# Fitting a nanobody to a bacterial sugar phosphate isomerase/epimerase

A lysine sits in a loop near the start of our target, a bacterial sugar phosphate isomerase/epimerase. It offers a binder both a positively charged tip and a greasy stem.

The target sequence: MKTALFTKLFADRSSEVVADTAAELGFDGIDLLIREGFPATPADAASIESSLRRFAQSPTPVLTATTDMTDVDRYPVDRVLGACAEAGIPTVRVGYWYYDATERYAAVLERARRELAALAEVASRRGITLLVQLHGGTIHSSGALAAALTADTDPGVVGTYIDPGNQSVQDGREDWRLTFDLLGERLRCVGVKNGGWSAGGLRESGQRVWGSDWLGVADGAVAWDDILRHLRERGYGGVLSFHGHYDLPFGQVVDQTRTDLGFVRRIIEEGR

The starting nanobody: EVQLVESGGGLVQAGGSLRLSCVASGIFSRILDLAWYRQPPGNERDWVATIIGGITIYADSVKGRFTVSRDNAKNTLYLQMNSLEPEDTATYYCWDDHWNIWGQGTLVTVSS

Folding the sequences together gives this model.
């Protein structure tokens, strides 16, 4: 298994600072977010190439890239995947297909399958595997839903990005053993984060309100020790992408990330 | 259930300023990722700005003119809009990534 630092919470830092931080912490590489407003931006090919080159020259190369791309007509898909392929990046996460009840699930699924097929054609030509991440609010928030979305795709071209933290604290809750069984052939990346639920007050109806928060990897409702042992037993060789979703000053995000990586490594390296 | 309510929209002359608010209610958990979007009349929604923890990022069209801030104690996201132009005329929405929840929007009209 290879550990990657996800760059989302480092948007105001240079690639050099991110690479130095990842190397100091002992990450194997980077999950590079390519998004409007970030240092690597889909509309600016030079920004993508510059970021990829910077990390390639560091101890922490880009292991996977993350994008919001869903529609080949709205995003510069060939440009972004081409830059990733040229840099030797094997996997790229696509964007999200949301469900908000203004449109029937069947209609969203039909559009999502069509858009994913078009993305897959570009990815196949570029030798890239696209990743569908399990994420709240989407038609792919659980293993079962992601399996339905990806059913007609080649597992070599369309893989999955399983995210037990998202499933636990958002709307995709499922037995993680079932999720990994359903998606195992497609598994290329695992999102590493954790969280918990707490009870709030009552609505005027008397209905209890519940909320969720992100926590340290060892501190939430996801049993990461069991999941990591399972991944080791299966011989999982893919990416573990660390999502530092902490509302903290930068130094404290780094400190919590160090703790998270230390915990994960201790479990992975048990019995060696 | 989380609800997002925008306010502070209105009519303003070009070169003027407005401050929008987005109040999150029905939740007591920390909201990490919040964004402002806008929908000009007859057009698609466009991204304006995002706050991720303590980090703020902006669309090129609003950089230097708009500022996002957050008051965690009040569960409120703010958008300070300065040097407004007629092209900024739109319905402004806040969006929460965690639950994929949109507010109802607040209309900003910038007259020339």
């Amino acid at each position: 298994m290879k550990t990657a630092l996800f760059t989302k919470l480092f948007a105001d830092r240079s690639s050099e600072v991110v690479a130095d931080t990842a190397a100091e912490l002992g990450f194997d590489g980077i999950d590079l977010l390519i998004r409007e407003g970030f240092p690597a931006t889909p509309a600016d090919a030079a920004s993508i190439e510059s970021s990829l080159r910077r990390f390639a020259q560091s101890p922490t190369p880009v292991l996977t890239a993350t994008t919001d791309m869903t529609d080949v007509d709205r995003y510069p898909v060939d440009r972004v995947l081409g830059a990733c392929a040229e840099a030797g990046i094997p996997t790229v996460r696509v964007g999200y297909w949301y469900y908000d009840a203004t449109e029937r699930y069947a209609a969203v699924l039909e559009r999502a399958r069509r858009e994913l097929a078009a993305l897959a054609e570009v990815a196949s030509r570029r030798g890239i595997t696209l990743l569908v991440q399990l994420h709240g609010g989407t038609i792919h928030s659980s293993g079962a839903l992601a399996a339905a979305l990806t059913a007609d795709t080649d597992p070599g071209v369309v893989g999955t990005y399983i995210d037990p933290g998202n499933q636990s604290v958002q709307d995709g809750r499922e037995d993680w053993r079932l999720t990994f069984d359903l998606l195992g052939e497609r598994l290329r990346c695992v999102g590493v984060k954790n969280g918990g639920w707490s009870a709030g007050g009552l609505r005027e109806s008397g209905q209890r309100v519940w909320g969720s928060d992100w926590l340290g990897v060892a501190d939430g409702a996801v049993a990461w020790d069991d999941i990591l042992r399972h991944l080791r037993e299966r011989g999982y060789g893919g990416v573990l992408s660390f999502h530092g979703h902490y509302d903290l000053p930068f130094g404290q995000v780094v400190d919590q990330t160090r703790t998270d990586l230390g915990f994960v490594r201790r479990i992975i390296e048990e019995g060696r | 259930e989380v609800q997002l309510v925008e306010s502070g929209g209105g009519l303003v002359q070009a070169g003027g300023s407005l401050r929008l608010s987005c109040v999150a209610s029905g939740i007591f958990s920390r909201i990490l990722d919040l964004a402002w979007y806008r929908q000009p009349p007859g057009n698609e929604r466009d991204w304006v700005a995002t706050i991720i923890g303590g980090i703020t990022i902006y669309a090129d069209s609003v950089k230097g003119r708009f500022t996002v801030s957050r008051d965690n104690a009040k569960n409120t996201l703010y958008l300070q809009m300065n040097s407004l132009e007629p092209e900024d005329t739109a319905t402004y929405y806040c969006w929460d990534d965690h639950w994929n929840i949109w507010g109802q929007g607040t209309l900003v009209t910038v007259s020339s």

That lysine is K8, and it begins in a salt bridge with the binder's D33. Numbering runs sequentially along each chain rather than following an antibody scheme, and CDR1, CDR2 and CDR3 are the nanobody's binding loops. All structures and binding effects here are a model's predictions, presumably reasonable but not measured.

## F to S at position 28, S to Y at 29, I to N at 52

Do these replacements improve recognition of the target? No, predicted recognition is far worse.

In CDR1, F28 lies against target S198, A199, G200 and G211, whereas serine only grazes the surface. Y29 trades a hydrogen bond to the target backbone at S212 for one at W210. In CDR2, N52 largely gives up isoleucine's contact with target K8, L9 and F38. Lost nonpolar packing is a plausible cause, though no single replacement can be blamed. The starting design remains the current lead.

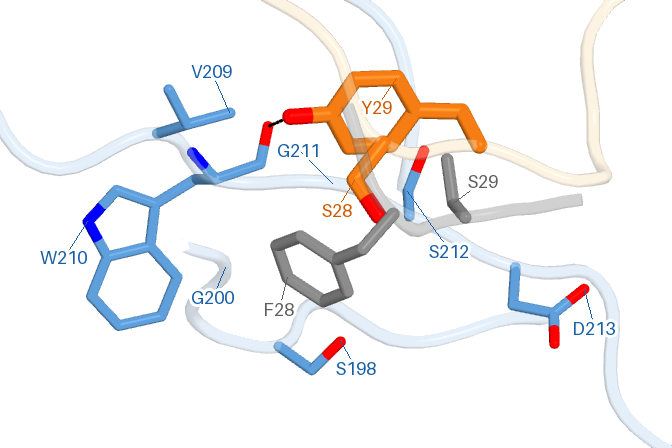
F to S at position 28 and S to Y at 29 near target W210, G211 and S212, with old side chains gray, new ones orange and target residues blue. Only one of the repeated predictions is pictured each time, with dashes for its possible hydrogen bonds; the text follows the consensus of the predictions, so the two can differ.

## I to L at position 31, I to L at 57, D to H at 97

What happens to affinity with these replacements? Predicted affinity rises, and all three carry forward.

In CDR3, D97 only skims the target. H97 hydrogen-bonds to target R35 and D68, rests against Y96 and bonds through its own backbone to Y98. In CDR2, L57 keeps contact with target F38 and adds A11, while position 31 in CDR1 stays disengaged. The binder also shifts, giving its D33 a salt bridge to target R35. Histidine, both a donor and an acceptor, looks suited to this mixed-charge patch, but its contribution is not isolated.

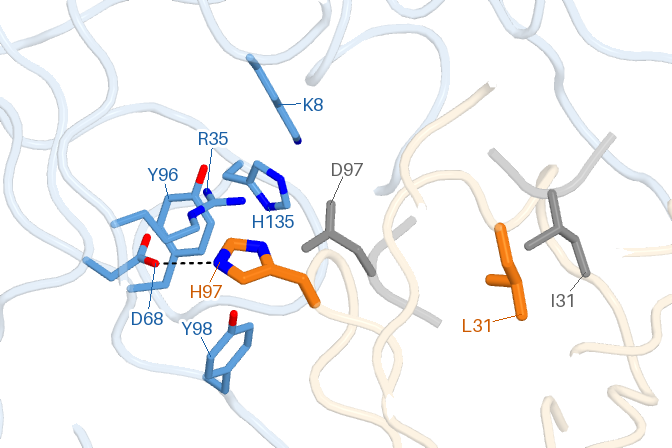
D to H at position 97 and I to L at 31, with target R35, D68, Y96 and Y98.

## I to V at position 55

After this CDR2 replacement, does the nanobody bind more or less avidly? More avidly, the model suggests, so V55 joins the current lead.

Isoleucine touches target L9, F10 and D12, while valine touches L9, A11 and D12. The shorter branched side chain may sit more comfortably against this loop, though the contacts offer no clear explanation.

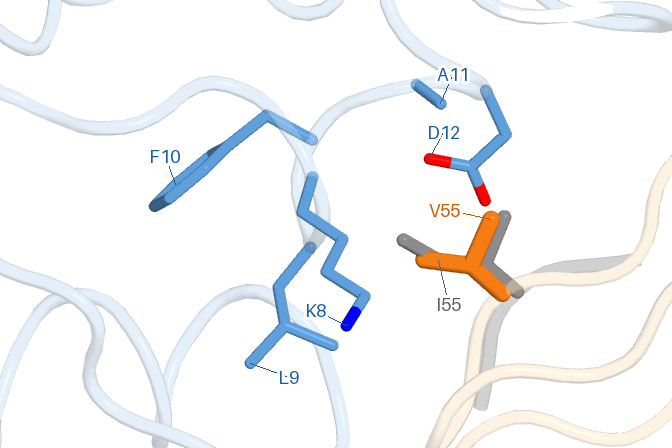
I to V at position 55 beside target L9, F10, A11 and D12.

## W to L at position 95

Does leucine here improve recognition? No, modelled recognition worsens, and W95 stays.

This CDR3 tryptophan only brushes target Y98, and leucine makes no lasting contact. Its neighbours rearrange, however: binder H97 loses its hydrogen bond to target R35 and its contact with Y96, and binder H98 switches partners. The large ring may help hold the loop in shape.

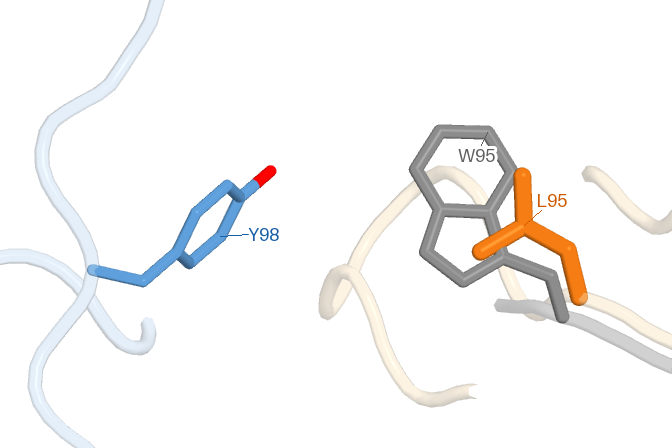
W to L at position 95 near target Y98.

## G to K at position 53

What happens to affinity when lysine enters CDR2 here? It is predicted to fall sharply, so glycine stays.

G53 hardly meets target Y246 and D247, while lysine presses against both and reaches L9. Meanwhile, binder H98 loses its hydrogen bond to target K8, and binder W99 loses contact with target Q170. The added bulk may prevent the rest of the nanobody from settling.

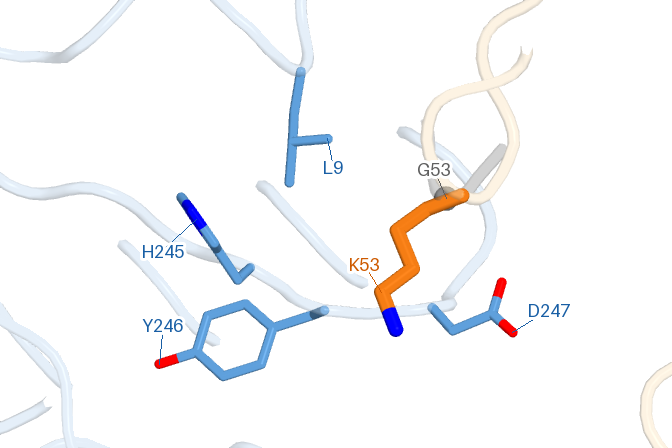
G to K at position 53 among target L9, Y246 and D247.

## D to T at position 33

With threonine at this CDR1 position, is binding more or less avid? Far less avid, by prediction, and D33 is kept.

Aspartate forms salt bridges with target K8 and R35, which neutral threonine cannot do. That loss is the likely cause, but the model cannot place this design reliably, so its new contacts are unknown.

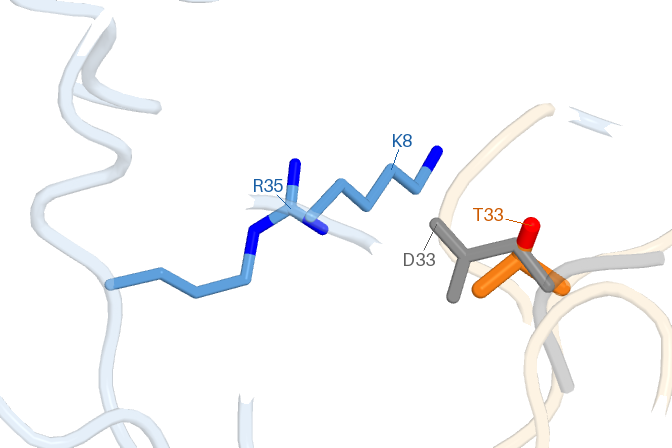
D to T at position 33 with target K8 and R35.

## I to L at position 52

Does this CDR2 replacement sharpen recognition? No, computed recognition worsens, and I52 remains.

Both isomers nestle against target K8, L9 and F38, so the contacts do not explain the difference. Isoleucine's branch near the backbone may simply fit this patch better.

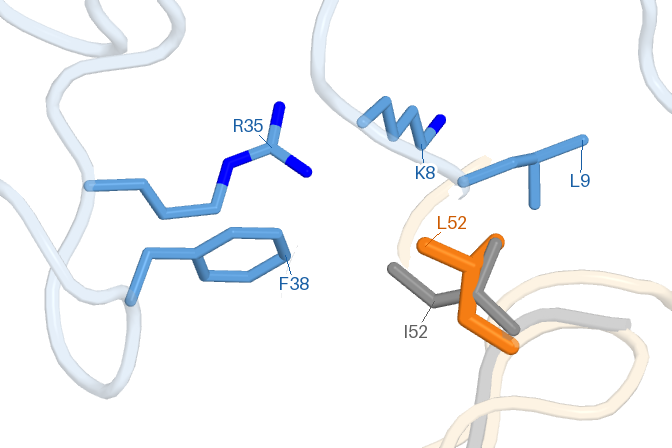
I to L at position 52 against target K8, L9 and F38.

## N to S at position 100

How does affinity respond to serine at this CDR3 position? Predicted affinity falls, so N100 is retained.

Either residue touches target Y98, but hydrogen bonds disappear elsewhere: binder S29 to target S212, binder Y37 to target E36, and binder H97 to target D68. Asparagine may support the interface indirectly.

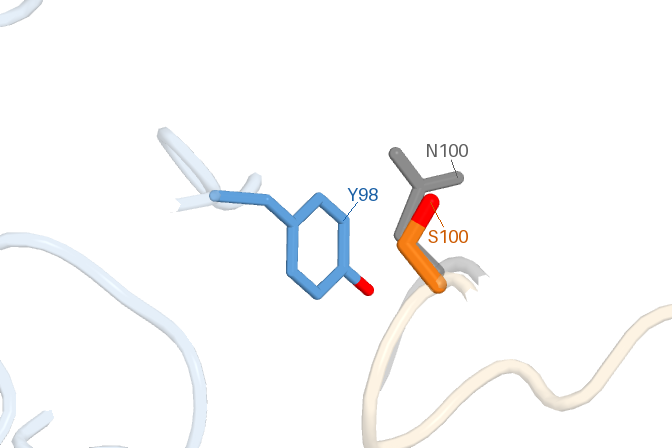
N to S at position 100 beside target Y98.

## G to S at position 26

After this CDR1 replacement, does the nanobody bind more or less avidly? Apparently neither, as predicted binding is about the same.

Neither residue engages the target steadily. Binder F28 and R30 gain backbone hydrogen bonds with target S212, to no evident benefit, and the current lead keeps G26.

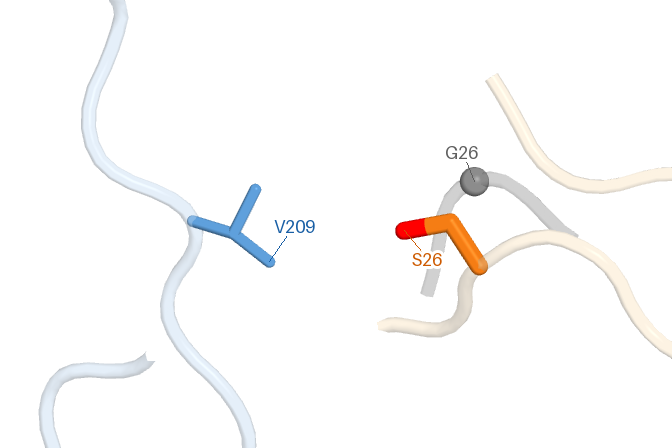
G to S at position 26, shown with target V209.

## H to Y at position 97

Does tyrosine here confer better recognition? No, recognition is predicted to worsen, and H97 stays.

Tyrosine preserves histidine's contacts with target R35, D68, Y96 and Y98, and adds a hydrogen bond to R93. However, the binder's framework Y37 loses its bond to target E36. The larger ring may carry a cost in fit that the added bond cannot repay.

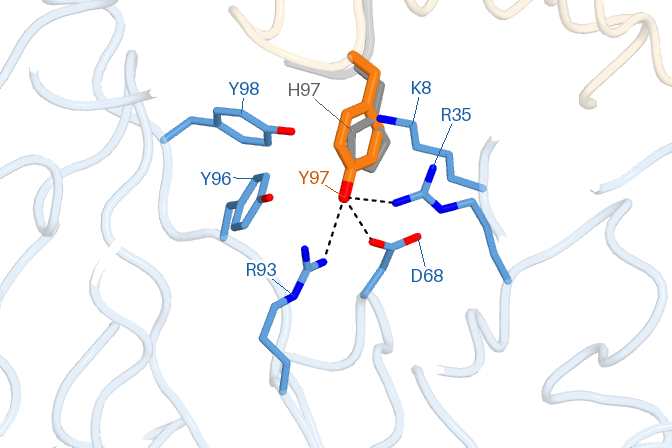
H to Y at position 97 among target R35, D68, R93, Y96 and Y98.

## G to N at position 53, H to E at 97, N to W at 100

What happens to affinity when these arrive together? Modelled affinity falls, and none is kept.

N53 gains a hydrogen bond to the backbone of target L248, and W100 extends beyond target Y98 to G136, G137, Q170 and D171. E97 exchanges histidine's network for a salt bridge with target K8. The binder shifts, and its D33 loses the bridge to target R35. Those polar losses may outweigh the gains, though the replacements cannot be judged separately.

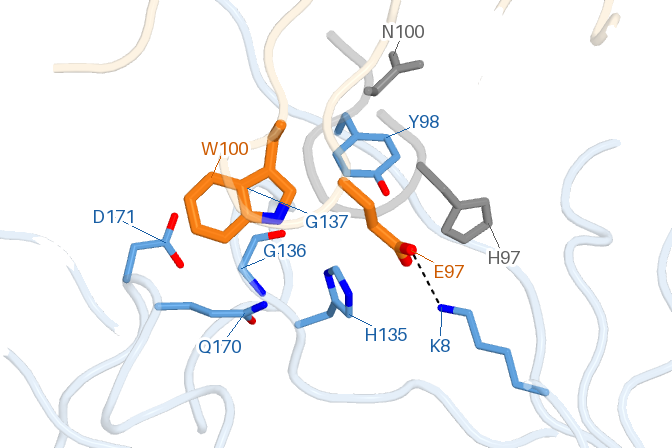
H to E at position 97 and N to W at 100, with target K8, Y98, G136 and Q170.

## H to D at position 98

With aspartate at this CDR3 position, is binding more or less avid? More avid, the prediction says, and this design becomes the current lead.

H98 hydrogen-bonds to target K8 and leans on H135. D98 gives up the K8 bond but both touches and hydrogen-bonds to H135. A short carboxylate seems well placed to accept that bond, and its charge may suit the nearby lysine.

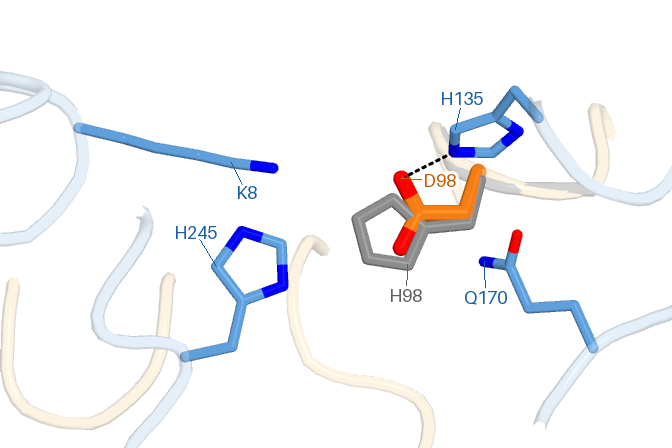
H to D at position 98 near target K8 and H135.

## D to Q at position 98

Does glutamine at the same spot improve recognition? No, predicted recognition declines, so D98 stays.

Glutamine still touches target H135 but lacks the hydrogen bond. It is longer and neutral, so geometry, charge or both could be responsible.

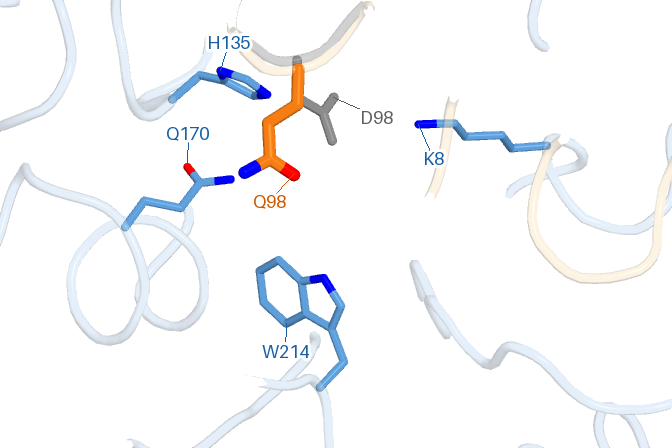
D to Q at position 98 near target K8, H135 and Q170.

## I to Y at position 27

What does this CDR1 replacement do to affinity? Predicted affinity holds steady, and the current lead is unchanged.

Neither side chain keeps contact with the target, which probably explains the indifference. Binder R30 gains a salt bridge to target D247 without a clear payoff.

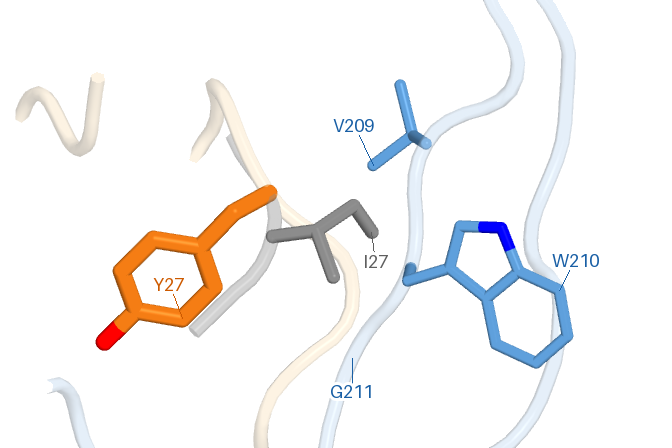
I to Y at position 27, shown with target V209, W210 and G211.

## What this target wants from a binder

The best design overall carries L31, V55, L57, H97 and D98. It is predicted to bind far better than the starting nanobody, and its interface is modelled with confidence.

Its sequence: EVQLVESGGGLVQAGGSLRLSCVASGIFSRLLDLAWYRQPPGNERDWVATIIGGVTLYADSVKGRFTVSRDNAKNTLYLQMNSLEPEDTATYYCWDHDWNIWGQGTLVTVSS

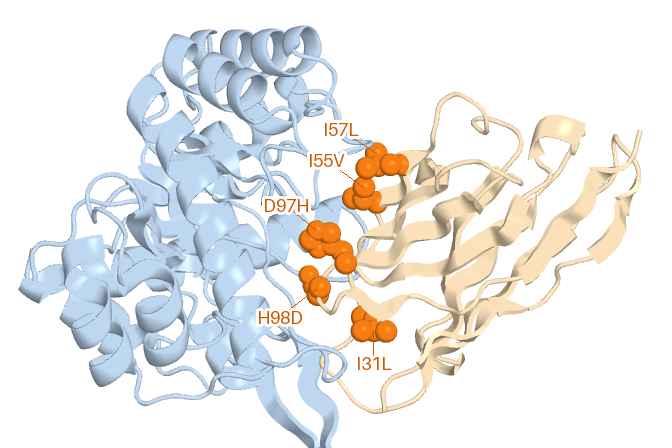
The whole final complex, with the target pale blue, the binder pale orange and side chains that differ from the start as orange spheres.

The predictions favor a precisely placed polar core: aspartate at binder position 33 for target K8 and R35, histidine at 97 for target R35 and D68, and aspartate at 98 for target H135. Beside it, they favor aliphatic side chains, with binder I52, V55 and L57 covering the patch around target L9, A11 and F38.

Around that core, binder S29 and R30 hold target S212 and D213, and binder W99 lies over target G136 and G137. The framework also takes part, with Y37 and W47 meeting target E36, and R70 and N72 meeting target D247.

The predictions also favor keeping binder G53, W95 and N100, despite their modest direct contacts. They argue against neutralizing position 33, enlarging 53 or 97, and making 28 and 52 polar while enlarging 29. On this target, a new contact is a poor bargain when it comes with disruption of the existing polar network.